The surface this nanobody covers lies on a bacterial HIT domain-containing protein, where one face of a helix runs alongside a set of beta strands. It mixes hydrophobic valine and methionine with polar threonine, glutamine and glutamate.

Target sequence: MKTEDFYCEEVLSGKTAVKKVMETENVLAYHHTNPYYPVHIVAIPKKHIPSLLSLEEEDDALLLELFSVIKTVAAQVKAEHGACRVLTNLGTYQDSKHLHWHIAFGKPLK

Starting nanobody: QWQLVESGGGLVQAGGSLRLSCTASGFTFSEKAMGWYRQTAGNEREWVAFIANFGFTAYADSVKGRFTISRDNAKNTVYLQMNSLKPEDTAVYYCATLLLVTRDSDSWGQGTPVTVSS

Structure prediction before any mutation:
Amino acid sequence: MKTEDFYCEEVLSGKTAVKKVMETENVLAYHHTNPYYPVHIVAIPKKHIPSLLSLEEEDDALLLELFSVIKTVAAQVKAEHGACRVLTNLGTYQDSKHLHWHIAFGKPLK
Amino acid sequence: QWQLVESGGGLVQAGGSLRLSCTASGFTFSEKAMGWYRQTAGNEREWVAFIANFGFTAYADSVKGRFTISRDNAKNTVYLQMNSLKPEDTAVYYCATLLLVTRDSDSWGQGTPVTVSS
Repeated sequence: MKTEDFYCEEVLSGKTAVKKVMETENVLAYHHTNPYYPVHIVAIPKKHIPSLLSLEEEDDALLLELFSVIKTVAAQVKAEHGACRVLTNLGTYQDSKHLHWHIAFGKPLK
Repeated sequence: QWQLVESGGGLVQAGGSLRLSCTASGFTFSEKAMGWYRQTAGNEREWVAFIANFGFTAYADSVKGRFTISRDNAKNTVYLQMNSLKPEDTAVYYCATLLLVTRDSDSWGQGTPVTVSS
């Protein structure tokens, strides 16, 4: 479990320095450390939630906070660049078993 | 380049109030989220509050119910109303906006010092 969330735990623990975009009490948004898009921001809850499908009713307040951060960042990306994609992956598309949202613009770098 | 100028700090007794201001120039203020941070000597800057361009606000638990963030887009200004101040609120206060292309939050202003005496 901890091994599969190693990257996110390193970010939240401070072991891997990231360039923060926005932070609230329970949410962190930062520039992706290995970006796949010219503008590539990741938003994560500070609580360990494995995926979108792992959210429970007790997480409703956290989910509202997370979505507000996503909306704030996405609005600025769209205003600055004209468009924004917002996505989260499930299953074998997930590289980390910590819920994370990509907020991105531009053609893929690869 | 953009500029952020903080003001309104000072010395105040515990239980008192201060209103901080941050005036922005060099970017389209109405399209940007704004935040307040604070820093004590020897520590990292700590988030205090955010206000989105669409009105969403969020606060650190340590200040909820005592601090209110607001903005005036006509004046390119964000405010932090600080009530019921405690000695723990003593810090230098900074404002910031989001940097979406590269992290450039190193462009912090000088901040505005707040001292809360017992």

Every structure and binding outcome here comes from computation rather than experiment. Residues are numbered sequentially along each chain, without an antibody numbering scheme. Each trial makes replacements in the parent sequence, meaning the best nanobody so far, within its binding loops CDR1, CDR2 and CDR3.

## Trial 1: Trading away two charges

The set K32Y, V101G and D104N is worth a look, because it greatly improves predicted binding. The starting nanobody has no reliable placement on the target. Now Y32 in CDR1 rests against target Q76 and A79, plausibly because a ring covers the helix better than a flexible lysine. In CDR3, G101 grazes target H31 and N104 makes no lasting contact. The credit cannot be divided, and all three carry forward.

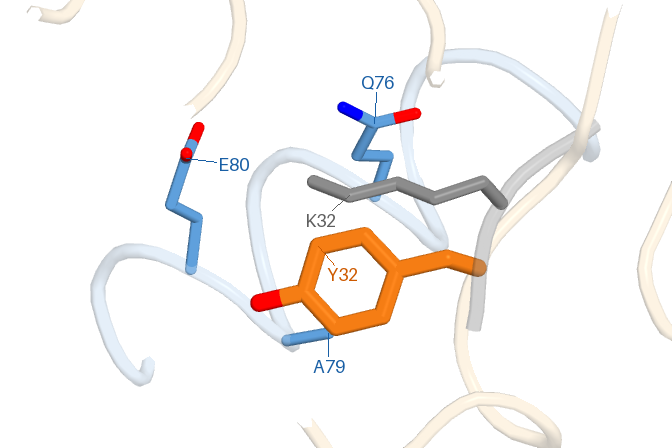
K32Y, with the old side chain in gray, the new one in orange, and target Q76, A79 and E80 in blue. Each close-up shows one of several predicted models, with close polar atoms joined by dashes; the description keeps to bonds found in a majority of the models.

## Trial 2: Two serines and a valine

With A58S, G101V and T102S in place, predicted binding is far weaker than the parent's. S58 gains a hydrogen bond to the backbone of target E23, and V101 meets target V39. However, position 102 loses its hydrogen bond to target E80, and binder L98 leaves target T72, suggesting that CDR3 shifts unfavorably.

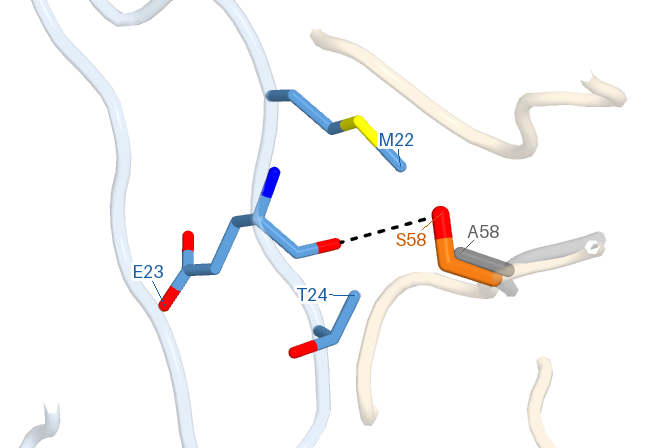
A58S beside target M22, E23 and T24.

## Trial 3: Methionine and arginine

F50M with L99R outperforms the parent sequence in the predictions, and both are kept. The contacts don't explain the gain: M50 lies against target M22 as the phenylalanine did, and R99 retains a backbone hydrogen bond to target H31.

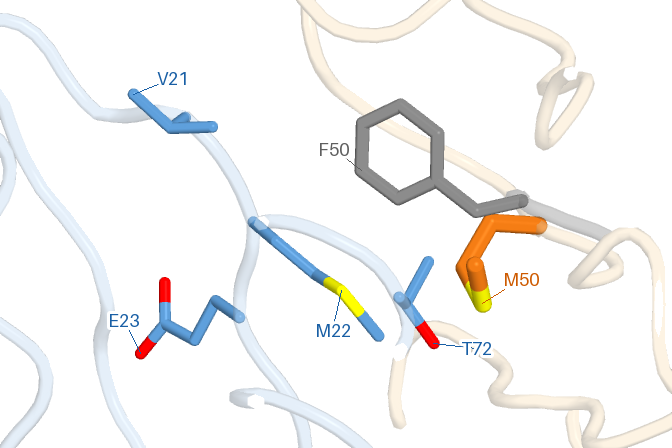
F50M near target V21, M22, E23 and T72.

## Trial 4: Charges in CDR3

Of the parent sequence and the L98D, L100R, S105A variant, the better predicted binder is the parent, by far. The variant cannot be docked with confidence. In the parent, L98 nestles among target V21, M22, T72, V73 and Q76, while L100 covers target Q76 and V77. Burying charges against this largely nonpolar patch is probably costly.

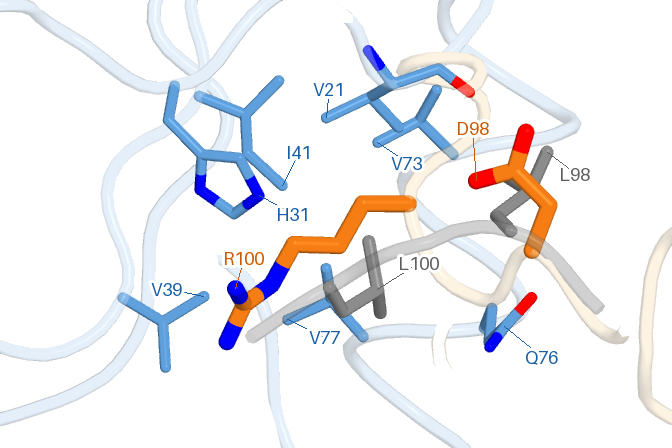
L100R and L98D overlaid on the parent's pose, with target V21, V73, Q76 and V77.

## Trial 5: Two asparagines and a lysine

Should the binder carry Y32N, F56N and L100K, its predicted affinity falls steeply, and no dependable pose remains. The parent's F56 lies across target M22, T24 and S68, linking strand to helix, and its Y32 spans target Q76, A79 and E80. Small polar asparagines likely cannot replace those broad rings.

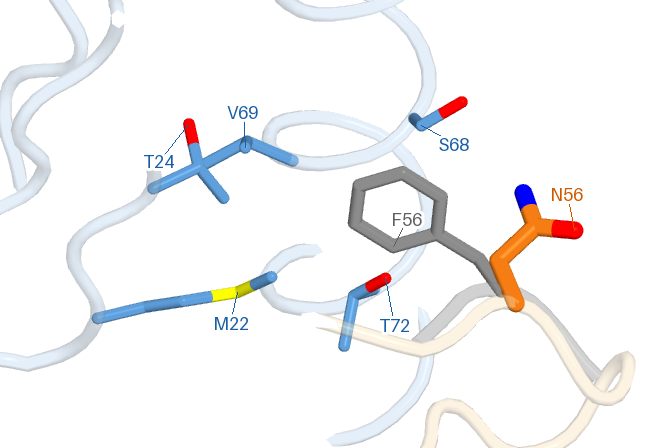
F56N overlaid on the parent's pose, with target M22, T24 and S68.

## Trial 6: Moving a ring

The combination F56L, L98Y and L100N is instructive because it severely impairs modelled binding, leaving the placement uncertain. Tyrosine may crowd the space L98 fills between target V21 and V73, while the other two replacements reduce the binder's hydrophobic surface.

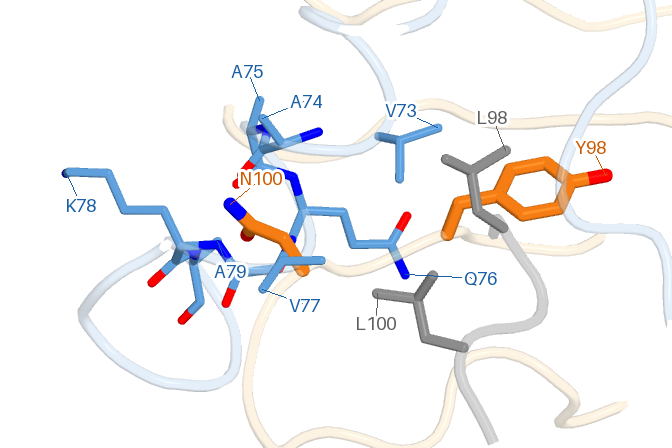
L98Y and L100N overlaid on the parent's pose, with target V73, Q76 and V77.

## Trial 7: Positions 33, 98 and 99

With A33N, L98D and R99Y in place, expected binding is far weaker, with no convincing pose. The parent's A33 only brushes target T72 and Q76, and its R99 bonds to target H31 through the backbone. Aspartate in the hydrophobic seat of L98 is therefore the likeliest culprit.

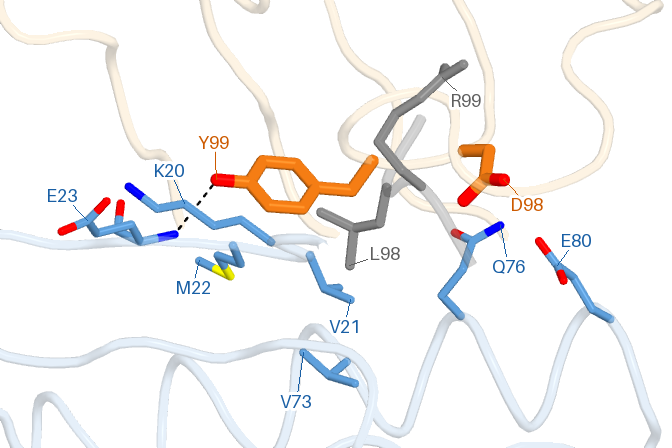
L98D and R99Y with target V21, M22, V73 and Q76.

## Trial 8: Neighbors in CDR3

L100Q with G101V underperforms the parent sequence by a wide computed margin and finds no reliable placement. Glutamine puts an amide where leucine met target Q76 and V77. Valine, also present in trial 2, may restrict a loop shape that glycine allows.

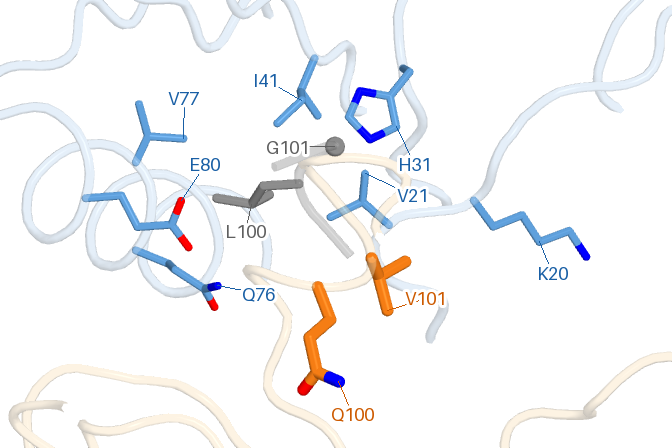
L100Q and G101V overlaid on the parent's pose, with target H31, Q76 and V77.

## Trial 9: Three larger side chains

Between the parent sequence and the E31F, G101R, S105H variant, the predictions prefer the parent. All three positions only skim the target, before and after. The losses appear elsewhere: binder T97 and T102 give up hydrogen bonds to target Q76 and E80, and binder L98 leaves target M22. The added bulk may displace CDR3.

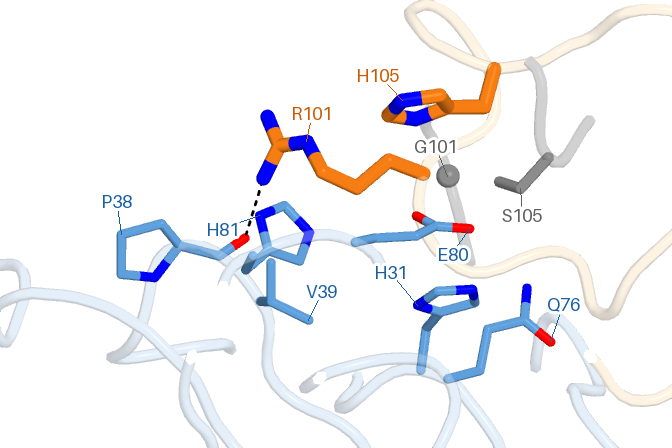
G101R and S105H near target H31, V39, Q76 and E80.

## Trial 10: A histidine and two serines

Should the binder carry N53H, A58S and T102S, its predicted affinity rises, and this becomes the parent sequence. H53 lightly touches target K71 and T72 as well as A75. The S58 hydroxyl offers a polar group that alanine lacks, and the residue bonds to the backbone of target E23 while staying against T24. The gain comes despite losing a salt bridge from binder K64 to target E25 and the contact of L98 with target M22.

This time S102 keeps the bond to target E80. Both serines appeared in trial 2, which casts suspicion on G101V there, although the backgrounds differ.

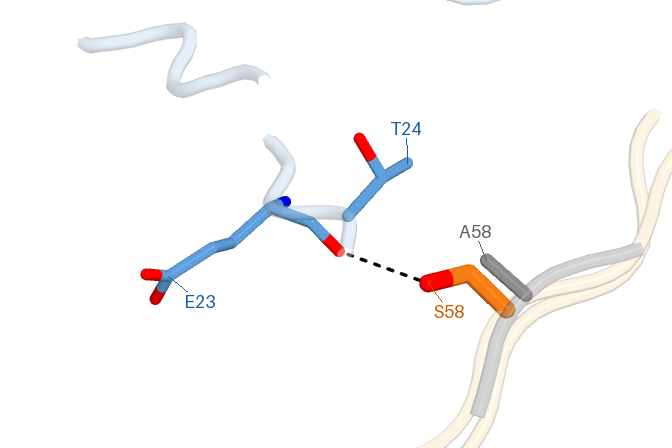
A58S beside target E23 and T24.

## Trial 11: Positions 33, 97 and 100

The set A33L, T97M and L100N deserves attention because it sharply weakens predicted binding, with no trustworthy pose. Methionine lacks the hydroxyl of T97, which bonds to target Q76. Leucine may be too large at 33, and asparagine again removes hydrophobic cover from target V77.

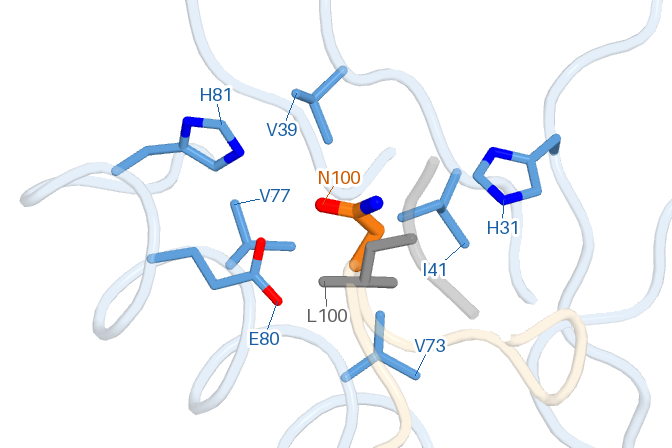
L100N overlaid on the parent's pose, with target I41, V73, V77 and E80.

## Trial 12: Branched side chains

With A52T, L98I and S105N in place, modelled binding is weaker than the parent's. I98 keeps the leucine's neighbors and adds target M22, but loses the backbone hydrogen bond to target Q76. T52 only grazes target T72, where alanine sat snugly. Binder W47 gains contacts with target E23 and T24 while binder Y32 and F54 lose some on the helix, as though the nanobody tilts toward the strand.

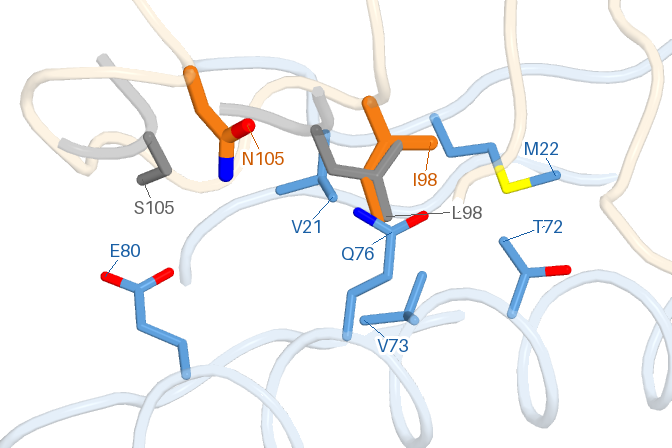
L98I and S105N with target V21, M22, T72, Q76 and E80.

## Trial 13: Arginine, valine and proline

S58R, L98V and S102P together fall far short of the parent sequence in the predictions, and the pose becomes uncertain. The serines that bonded to target E23 and E80 are gone, proline may bend CDR3, and valine may be too short to fill the leucine's place.

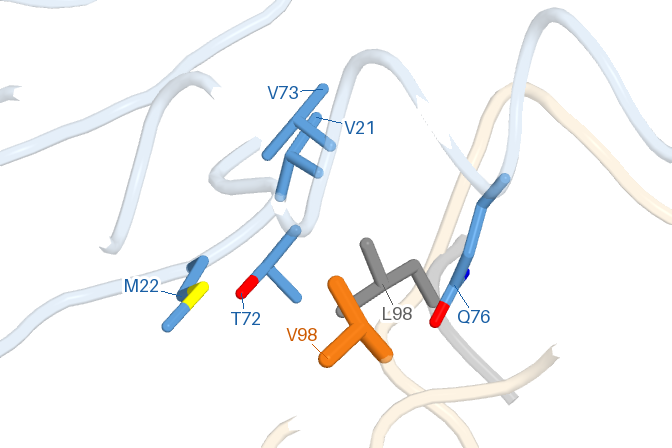
L98V with target V21, T72, V73 and Q76.

## Trial 14: Positions 54, 98 and 100

Of the parent sequence and the F54L, L98W, L100K variant, the parent is much the better predicted binder. The variant has no clear docking position. It loses the ring that lay over target S68, K71 and T72, puts a probably oversized tryptophan at 98, and swaps the leucine beside target V77 for a charge.

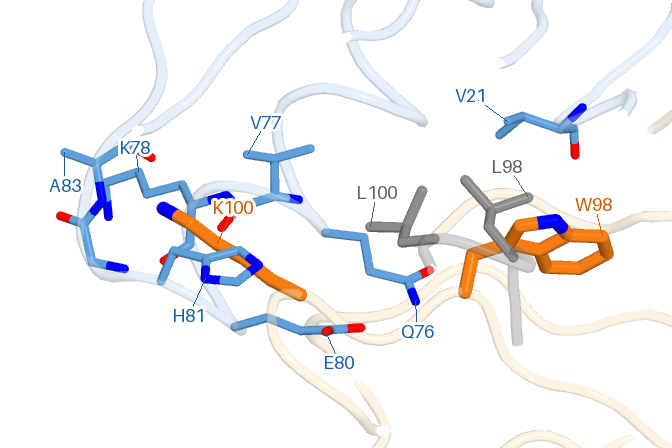
L98W and L100K overlaid on the parent's pose, with target V21, Q76, V77 and E80.

## Trial 15: Two glutamines and an aspartate

Should the binder carry F56Q, R99Q and S102D, its expected affinity drops sharply, with no reliable pose. Glutamine is probably a poor substitute for the ring on target M22, and D102 may repel target E80, the serine's hydrogen bond partner.

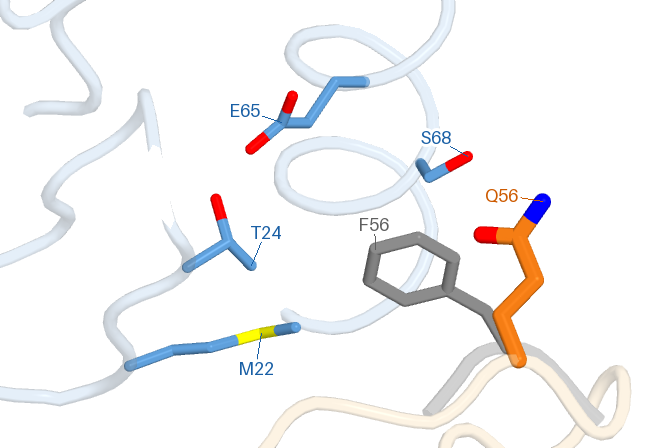
F56Q overlaid on the parent's pose, with target M22, T24 and S68.

## Trial 16: Rings along the helix

The set Y32W, H53F and F54N is worth examining because it greatly impairs computed binding and leaves the placement in doubt. All three positions face the target helix in the parent. Larger rings at 32 and 53 apparently cannot make up for the one lost at 54, and may themselves fit poorly.

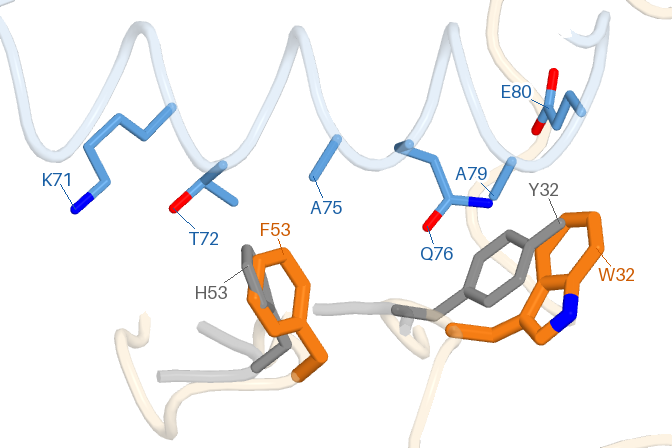
Y32W and H53F with target K71, A75, Q76 and A79.

## Trial 17: Positions 53, 58 and 105

With H53D, S58I and S105K in place, predicted binding is far weaker. New contacts do form: I58 reaches target M22, K105 leans on target E80, and binder M50 meets target T72. But position 58 loses its hydrogen bond to target E23, and binder T97 and R99 lose theirs to target Q76 and H31. Extra packing seems not to repay those bonds.

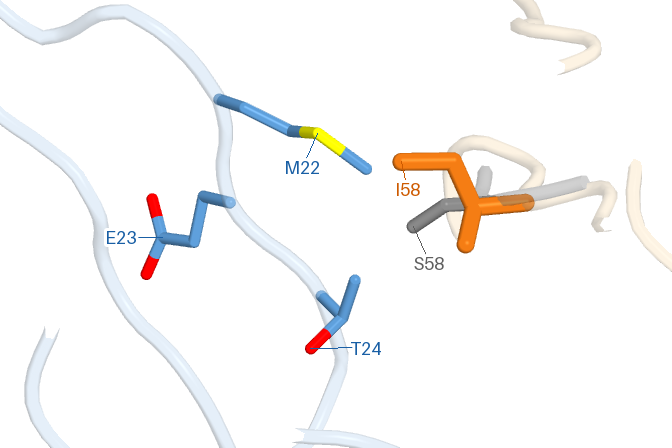
S58I beside target M22, E23 and T24.

## Trial 18: Two smaller side chains

F54I with T97S trails the parent sequence by a large predicted margin, with no dependable pose. Isoleucine is hydrophobic but lacks a flat face to lay over target S68, K71 and T72. Serine keeps a hydroxyl, yet may present it to target Q76 less firmly than threonine. Either could be responsible.

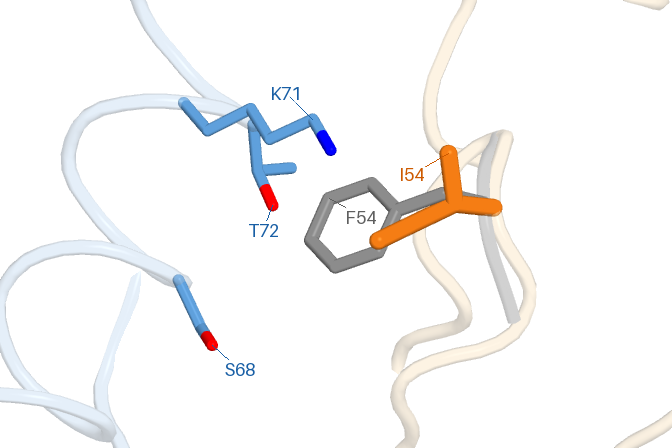
F54I overlaid on the parent's pose, with target S68, K71 and T72.

## Trial 19: Charges for rings

Between the parent sequence and the Y32K, F54E variant, the predictions strongly favor the parent. Glutamate could in principle pair with target K71, but no convincing pose emerges. Removing both rings probably strips away too much packing along the helix.

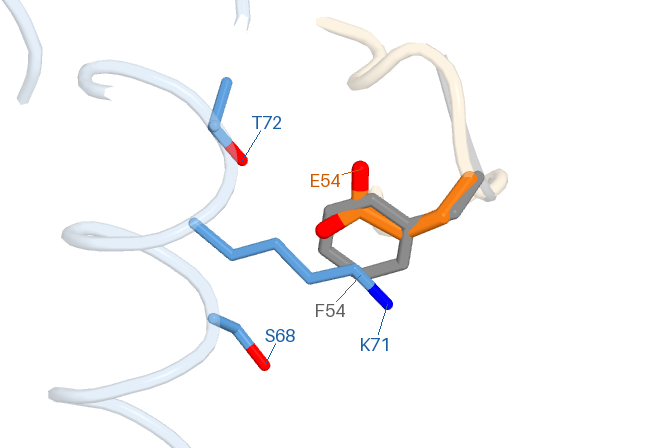
F54E overlaid on the parent's pose, with target S68, K71 and T72.

## The resulting design

The best design is the one from trial 10, carrying K32Y, F50M, N53H, A58S, L99R, V101G, T102S and D104N. It is predicted to bind far better than the start, with moderate confidence in the modelled interface.

Final nanobody: QWQLVESGGGLVQAGGSLRLSCTASGFTFSEYAMGWYRQTAGNEREWVAMIAHFGFTSYADSVKGRFTISRDNAKNTVYLQMNSLKPEDTAVYYCATLRLGSRNSDSWGQGTPVTVSS

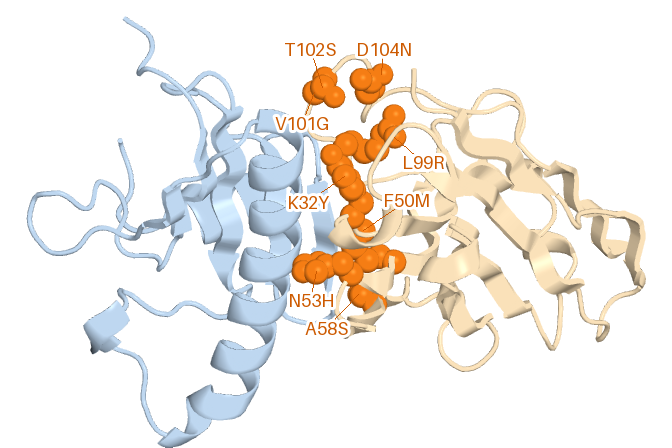
The whole complex, with the target pale blue, the binder pale orange, and side chains that differ from the start as orange spheres.

## What this target wants

Replacements always came in groups, so preferences at single positions are inferences. The predictions favor a hydrophobic center, with binder L98 between target V21 and the helix, and L100 on target Q76 and V77. Around it they favor aromatic rings: Y32 and F54 on the helix, and F56 bridging to the strand. Binder M50 covers target M22, and a small A52 fits against target T72.

They also favor small hydroxyl side chains at binder 58, 97 and 102, bonding to target E23, Q76 and E80 respectively, along with backbone bonds from binder 98 and 99 to target Q76 and H31. Glycine at 101 may help CDR3 hold that arrangement.

The predictions disfavor polar or charged replacements for the two leucines, reshaping L98, removing the rings, and adding bulk at 101. New contacts appear to be a poor trade when they cost these hydrogen bonds.